Scientist: The target is a bacterial CHAD domain-containing protein, possibly a single domain of it: MSIKIQISPGELIDKFTILDIKLNRIKEKGKNQNIRKEHKILKRQIEKNLPKSKRLSALISKLKIINKALWDIEDQIRVCERKQDFEKKFIKLARSVYQKNDLRSSYKREINKLLGSEIIEEKSYESYS

The starting binder is a nanobody, numbered sequentially along its chain: QVQLVESGGGSVQAGGSLRLSCAASGKVLGIVAAGWFRQAPGKEREGVAALIAGLGGTYYADSVKGRFTVSLDNAKNTVYLQMNSLKPEDTALYYCAALIVIPGPSGGRELYLYWGQGTQVTVSA

Co-folded model of the target and the binder:
């Protein structure tokens, strides 16, 4: 069963860039098949519903770069094994996540403004959890 | 002023469970990241579990993977550590730490690291 909801273009594109990264990074057969199915669905929705422009392509690329960096930070946390590295590295990575999520939100808002979205996403620190 | 207050420590037999809580009080705009650390007598402090809020990841030390779960309750500004299948080697003083957004004096938002005072966990054979 699937549920249809209204979603902003910024949220749609954000989810698509994350799925694109997952396709490239998650190789387990069952998980990859599920990711591929969802990726196809979102790709069709983007192609069907969103205009193409140089500005939109640039914003999508910037959003993908930020989401890839956030993914790499998550990987770095998982391999943080030494005690001294963990305390220092955890703080550094967490500050980087805070800064990068600000940029991610900004790019999503810019996409929404560019495409005249009815749904305006507001930044909230409660949303980070 | 923000303070972290830990609770939930105590004594338990091997195989048992405990749930540690770490509540942030004061003007908290959000918790960006949080972690649990522990120190046994005569040993160095070590990281146990951590999370970065939102799209970030979780970390677990190899010695606790599959047994411990870190989580965040935004409504309560509280970080939890669920500890299952406890072993005598888990005996330690447990500290929480959190990277918290607070209001800044210049009208912006500021990000500071806070530590709790620690709560003792003792696991008997």
């Amino acid at each position: 069963m699937s549920i249809k909801i209204q979603i902003s273009p910024g949220e749609l594109i954000d989810k698509f860039t994350i799925l694109d990264i997952k396709l490239n990074r998650i190789k387990e057969k069952g998980k990859n098949q599920n990711i591929r199915k969802e990726h196809k669905i979102l790709k069709r929705q983007i192609e069907k519903n969103l205009p193409k422009s140089k500005r939109l392509s640039a914003l999508i690329s910037k959003l993908k770069i930020i989401n890839k960096a956030l993914w790499d930070i998550e990987d770095q946390i998982r391999v943080c094994e030494r005690k001294q590295d963990f305390e220092k590295k955890f703080i550094k990575l967490a500050r980087s996540v805070y800064q990068k999520n600000d940029l991610r939100s900004s790019y999503k808002r810019e996409i929404n403004k560019l495409l005249g979205s009815e749904i305006i996403e507001e930044k909230s620190y409660e949303s980070y959890s | 002023q923000v303070q972290l207050v830990e609770s939930g420590g105590g004594s338990v037999q091997a195989g048992g469970s405990l749930r540690l809580s770490c509540a942030a009080s004061g003007k908290v705009l959000g918790i960006v990241a949080a972690g649990w650390f522990r120190q046994a007598p005569g040993k160095e402090r070590e990281g146990v579990a951590a999370l970065i809020a939102g799209l970030g990841g979780t970390y677990y030390a190899d010695s606790v993977k599959g047994r411990f779960t870190v989580s965040l309750d935004n409504a309560k500004n509280t970080v939890y550590l669920q500890m299952n299948s406890l072993k005598p080697e888990d005996t330690a003083l447990y500290y929480c730490a959190a990277l918290i957004v607070i209001p800044g004096p210049s009208g912006g938002r500021e990000l500071y690291l806070y530590w709790g005072q620690g709560t003792q966990v003792t696991v008997s054979a």

How does it sit on the target?

Colleague: It has no reliable placement. Every structure and outcome here is a computed prediction, and none comes from a binding experiment.

Scientist: What happens with L29F in CDR1, Y59R in CDR2 and L111R in CDR3?

Colleague: That variant ranks worse. It enlarges one hydrophobic side chain and adds two positive charges, but neither design docks convincingly, so contacts can't explain the result.

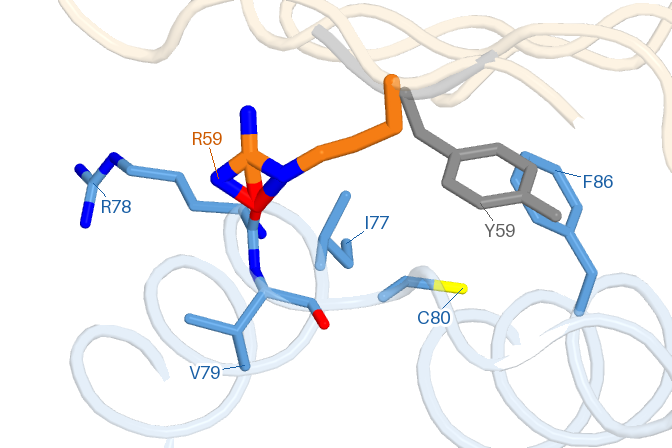
Y59R near target I77, R78, C80 and F86, with the old binder laid onto the new pose, the old side chain gray, the new one orange and target residues blue. Throughout, dashed lines are the polar contacts of just the one model drawn; the text follows the consensus of the predictions, so the two can differ.

Scientist: And T58S in CDR2?

Colleague: It is predicted to strengthen binding and becomes the template, the design that further swaps build on. Serine keeps the hydroxyl and drops a methyl group. The binder now has a credible pose, though S58 makes no consistent target contact, so any effect is presumably indirect.

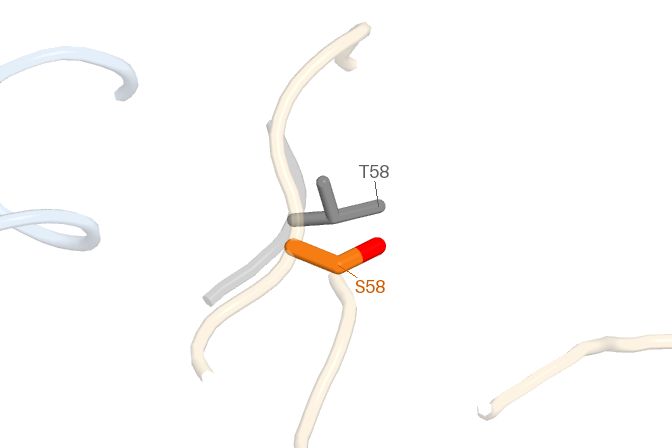
T58S, with no target residue close enough to draw.

Scientist: What about G57A next door?

Colleague: Predicted affinity is about the same. Alanine keeps glycine's backbone hydrogen bond to target E74 and adds packing against E74 and R78. Meanwhile binder L55 loses contact with target V97, which may cancel the gain. The template stays.

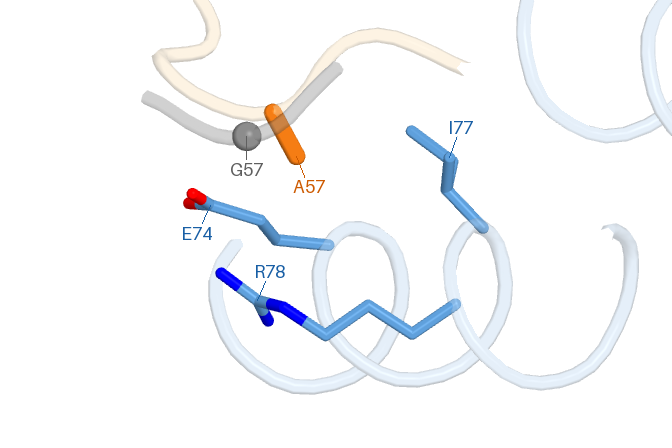
G57A beside target E74, I77 and R78.

Scientist: Suppose G57A comes with V101I and Y112F in CDR3?

Colleague: The ranking again hardly moves, and none is kept. A57 rests against target E74, I77 and R78 but loses the hydrogen bond. I101 meets target Y98 as valine does, so one extra carbon seems tolerable. Binder position 112 has no lasting contact with or without its hydroxyl.

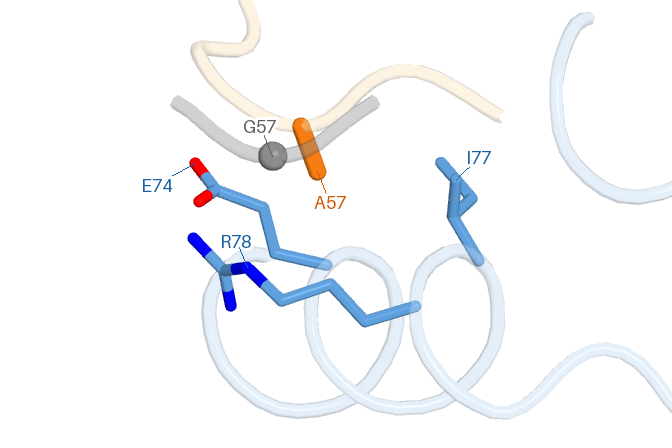
G57A in the triple variant, with target E74, I77 and R78.

Scientist: How does L111Y in CDR3 fare?

Colleague: Predicted affinity decreases. The template's leucine lies against target Y98, and with tyrosine the binder's placement becomes uncertain. A branched aliphatic side chain probably fits there better than a longer, rigid aromatic one.

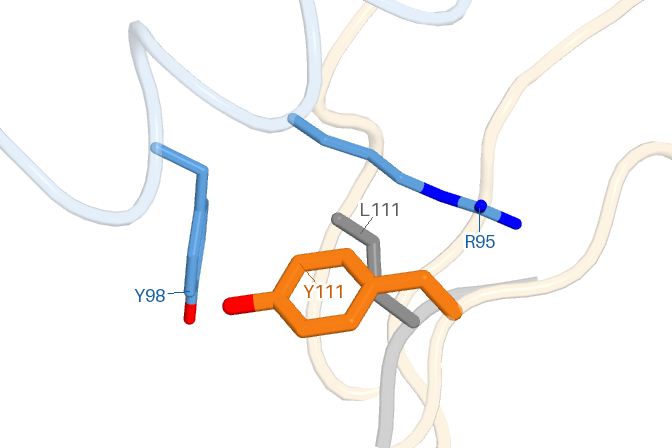
L111Y near target R95 and Y98.

Scientist: And V101Y, in the same loop?

Colleague: That is expected to be a far weaker binder. V101 also leans on target Y98, and tyrosine again leaves no dependable pose. Since isoleucine appears acceptable, the likely problem is the ring's bulk or shape.

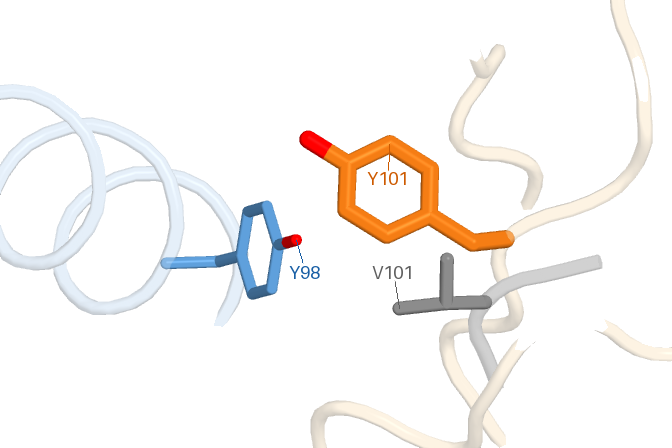
V101Y beside target Y98.

Scientist: What do G54A and G57A in CDR2 do together with Y112Q in CDR3?

Colleague: Predicted affinity is far higher, and all three join T58S in the template. Unlike glycine, A54 grazes target V97 and N101. Position 57 gives up its hydrogen bond to target E74, and position 112 still has no stable contact.

The binder also shifts. Its Y59 leaves target C80 to settle against I77, E81 and F90, while binder A33 and I52 lose their packing with target F90 and L93, respectively. Alanine restricts the backbone more than glycine, so CDR2 may be held in a better shape, but no single swap can take the credit.

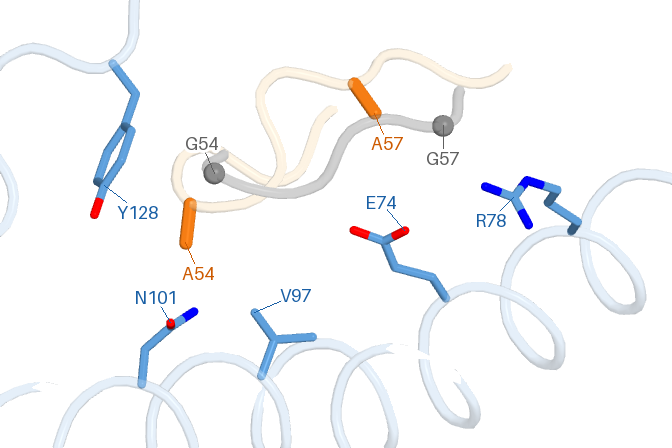
G54A and G57A with target E74, R78, V97, N101 and Y128.

Scientist: What about A33R in CDR1, with L55T and Y59L in CDR2?

Colleague: This variant ranks far worse and can't be placed reliably. In the template, A33 just reaches target A94, L55 lies against target E74 and V97, and Y59 covers target I77, E81 and F90. Arginine could crowd a tight spot, and threonine offers less hydrophobic reach, but this variant can't separate the three effects.

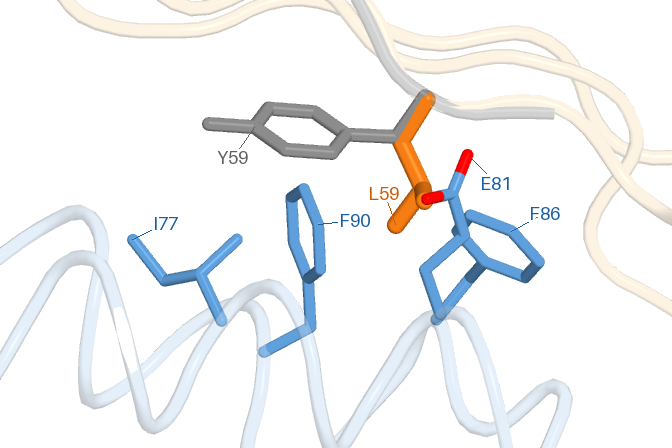
Y59L near target I77, E81, F86 and F90, with the variant laid onto the earlier design's pose.

Scientist: And L113N in CDR3?

Colleague: Predicted binding is essentially unchanged, so leucine stays. Either side chain only brushes target I91 and R95, suggesting an edge position that accepts a polar group. The salt bridge from binder K65 to target E81 disappears without evident cost.

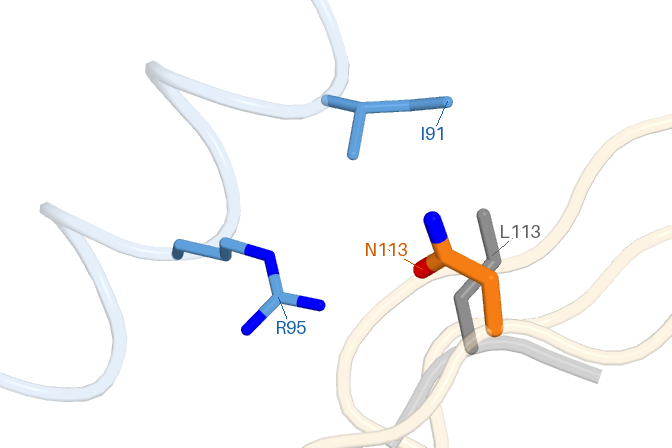
L113N beside target I91 and R95.

Scientist: What does Y59N do?

Colleague: It is predicted to weaken binding greatly. Asparagine hydrogen-bonds to the backbone of target I77 and contacts I77 and R78, but gives up tyrosine's packing against E81 and F90. Binder Y60 and D62 also lose their backbone hydrogen bonds to target E81 and Q84, although binder W115 picks up target E87. A small polar group apparently can't replace the ring's hydrophobic surface.

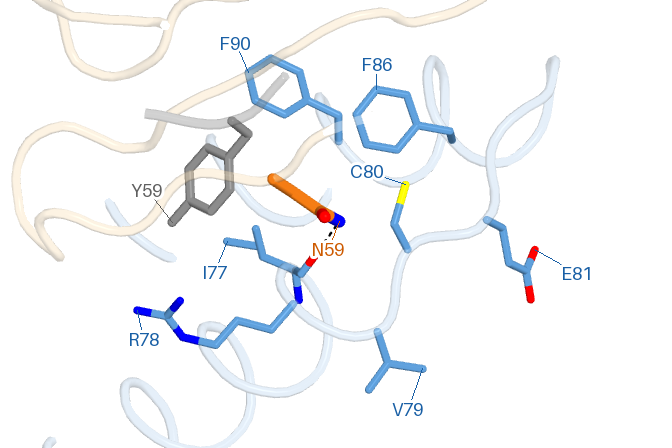
Y59N among target I77, R78, E81, F86 and F90.

Scientist: And Y59L by itself?

Colleague: It ranks about level with the template, which keeps tyrosine. Leucine retains target E81 and F90 and trades I77 for F86, while binder Y60 gains a backbone hydrogen bond to target Q84. So position 59 seems to need hydrophobic bulk more than aromaticity. This also points to A33R, L55T or the combination as the trouble in that earlier triple.

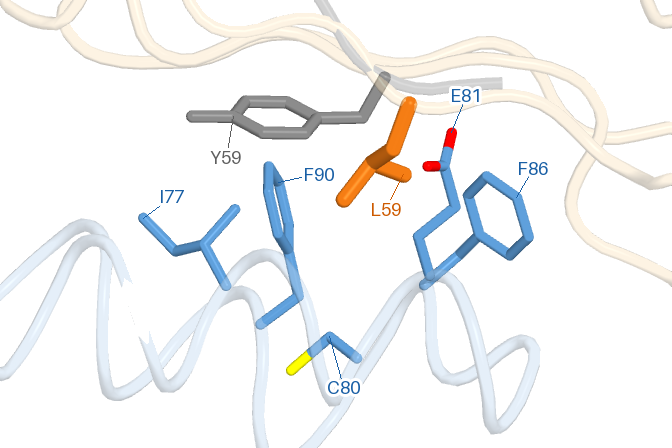
Y59L among target I77, C80, E81, F86 and F90.

Scientist: How about I31V in CDR1?

Colleague: Predicted affinity holds steady, and the swap isn't carried forward. Neither residue consistently meets the target, so trimming a carbon plausibly matters little. Once more, binder K65 loses its salt bridge to target E81 with no apparent penalty.

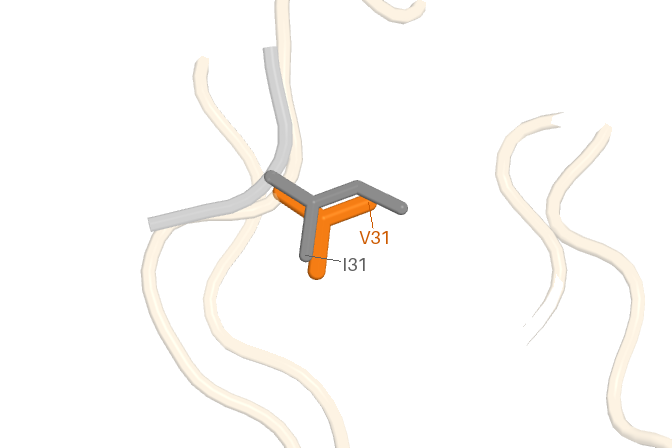
I31V, with no target residue near enough to show.

Scientist: What happens with A54G, A57G and Q112F?

Colleague: Predicted affinity decreases sharply. G54 loses the light contact with target V97 and N101, G57 regains its hydrogen bond to target E74, and position 112 remains unengaged. As the pose shifts, binder Y59 leaves target E81 and F90 for F86, and binder Y60 loses its hydrogen bond to target E81. New contacts from binder A33 to target F90 and binder R109 to target Y128 don't compensate. That fits a role for the alanines in positioning CDR2, though position 112 changes too.

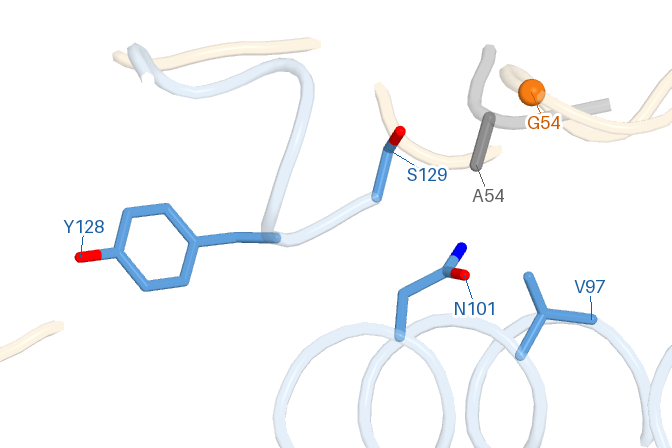
A54G with target V97, N101, Y128 and S129.

Scientist: And V32L in CDR1, with L99T and L113M in CDR3?

Colleague: Together they rank far worse. L99 nestles against target I91, A94 and R95, whereas threonine only skims I91 and R95. L32 keeps valine's contact with target Y98, and M113 sits more firmly on target I91. Binder A50, Y59 and R109 also gain contacts with target F86, R78 and Y128, respectively. Losing leucine's hydrophobic cover at position 99 is a plausible cause, but it isn't isolated.

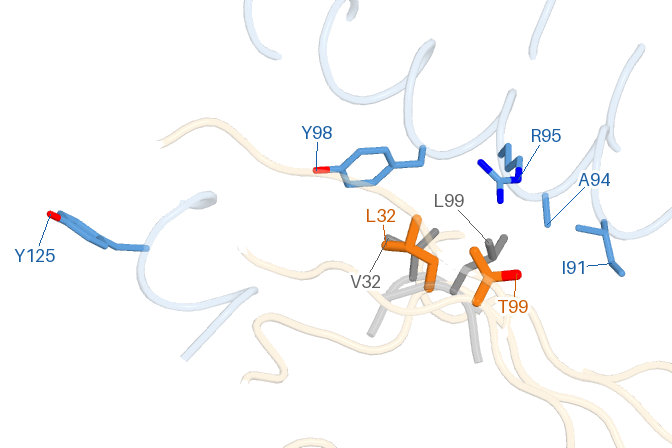
L99T and V32L with target I91, A94, R95, Y98 and Y125.

Scientist: What about V32Y, A54E and V101L, one in each CDR?

Colleague: The result is expected to be a much weaker binder. Y32 keeps target Y98, hydrogen-bonds to its backbone and adds V97. E54 presses on target N101 but no longer grazes V97, and L101 still meets target Y98. Elsewhere, binder I52 loses target V97 while binder W115 gains target E87. Three larger side chains, one charged, may disturb the close fit, though the contacts identify no single culprit.

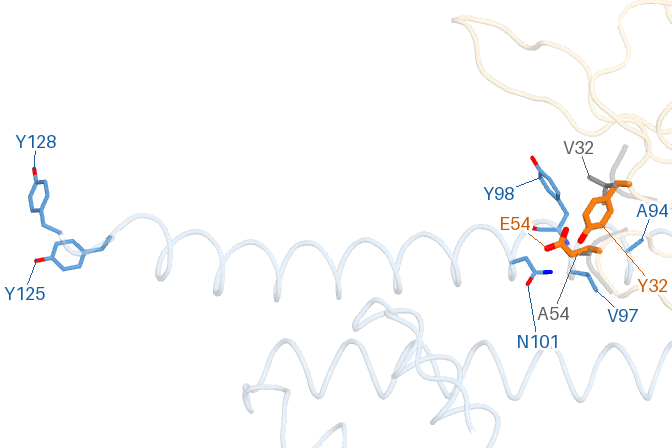
V32Y and A54E with target A94, V97, Y98, N101, Y125 and Y128.

Scientist: Which design ranks best overall?

Colleague: The template carrying G54A, G57A, T58S and Y112Q: QVQLVESGGGSVQAGGSLRLSCAASGKVLGIVAAGWFRQAPGKEREGVAALIAALGASYYADSVKGRFTVSLDNAKNTVYLQMNSLKPEDTALYYCAALIVIPGPSGGRELQLYWGQGTQVTVSA

It ranks far better than the start, and its interface is predicted with moderate confidence.

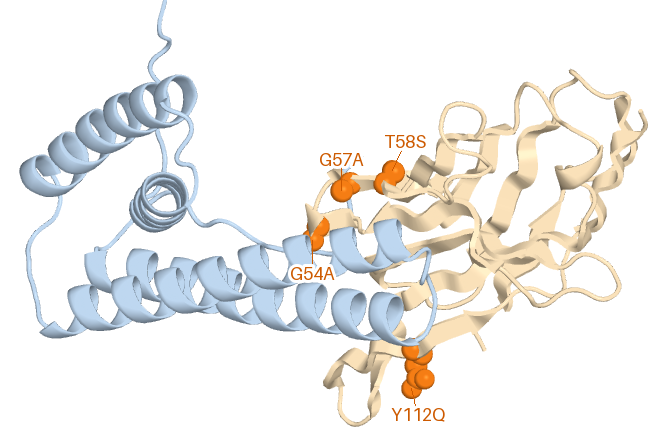
The final complex, with the target pale blue, the binder pale orange and side chains that differ from the start as orange spheres.

Scientist: So what does this target want from a binder?

Colleague: The predictions favor hydrophobic side chains fitted closely to its helices. In CDR2, I52 covers target I77, F90, A94 and V97, flanked by binder A50 and L55. Position 59 suits tyrosine or leucine reaching target F90. Binder L99 spans target I91, A94 and R95, while the binder's aliphatic V32, V101 and L111 surround target Y98.

The framework adds F37 against the target's loop residues F86 and E87, a salt bridge from R45 to target E87, and backbone hydrogen bonds from Y60 and D62 to target E81 and Q84. The binder's K65 salt bridge looks dispensable.

The predictions also favor binder S58 and, as a set, A54, A57 and Q112, despite their scant direct contact. They disfavor tyrosine at 101 or 111 and asparagine at 59. With less certainty about the individual swaps, they also argue against combinations that shorten L55 or L99, or put large charged residues at 33 or 54.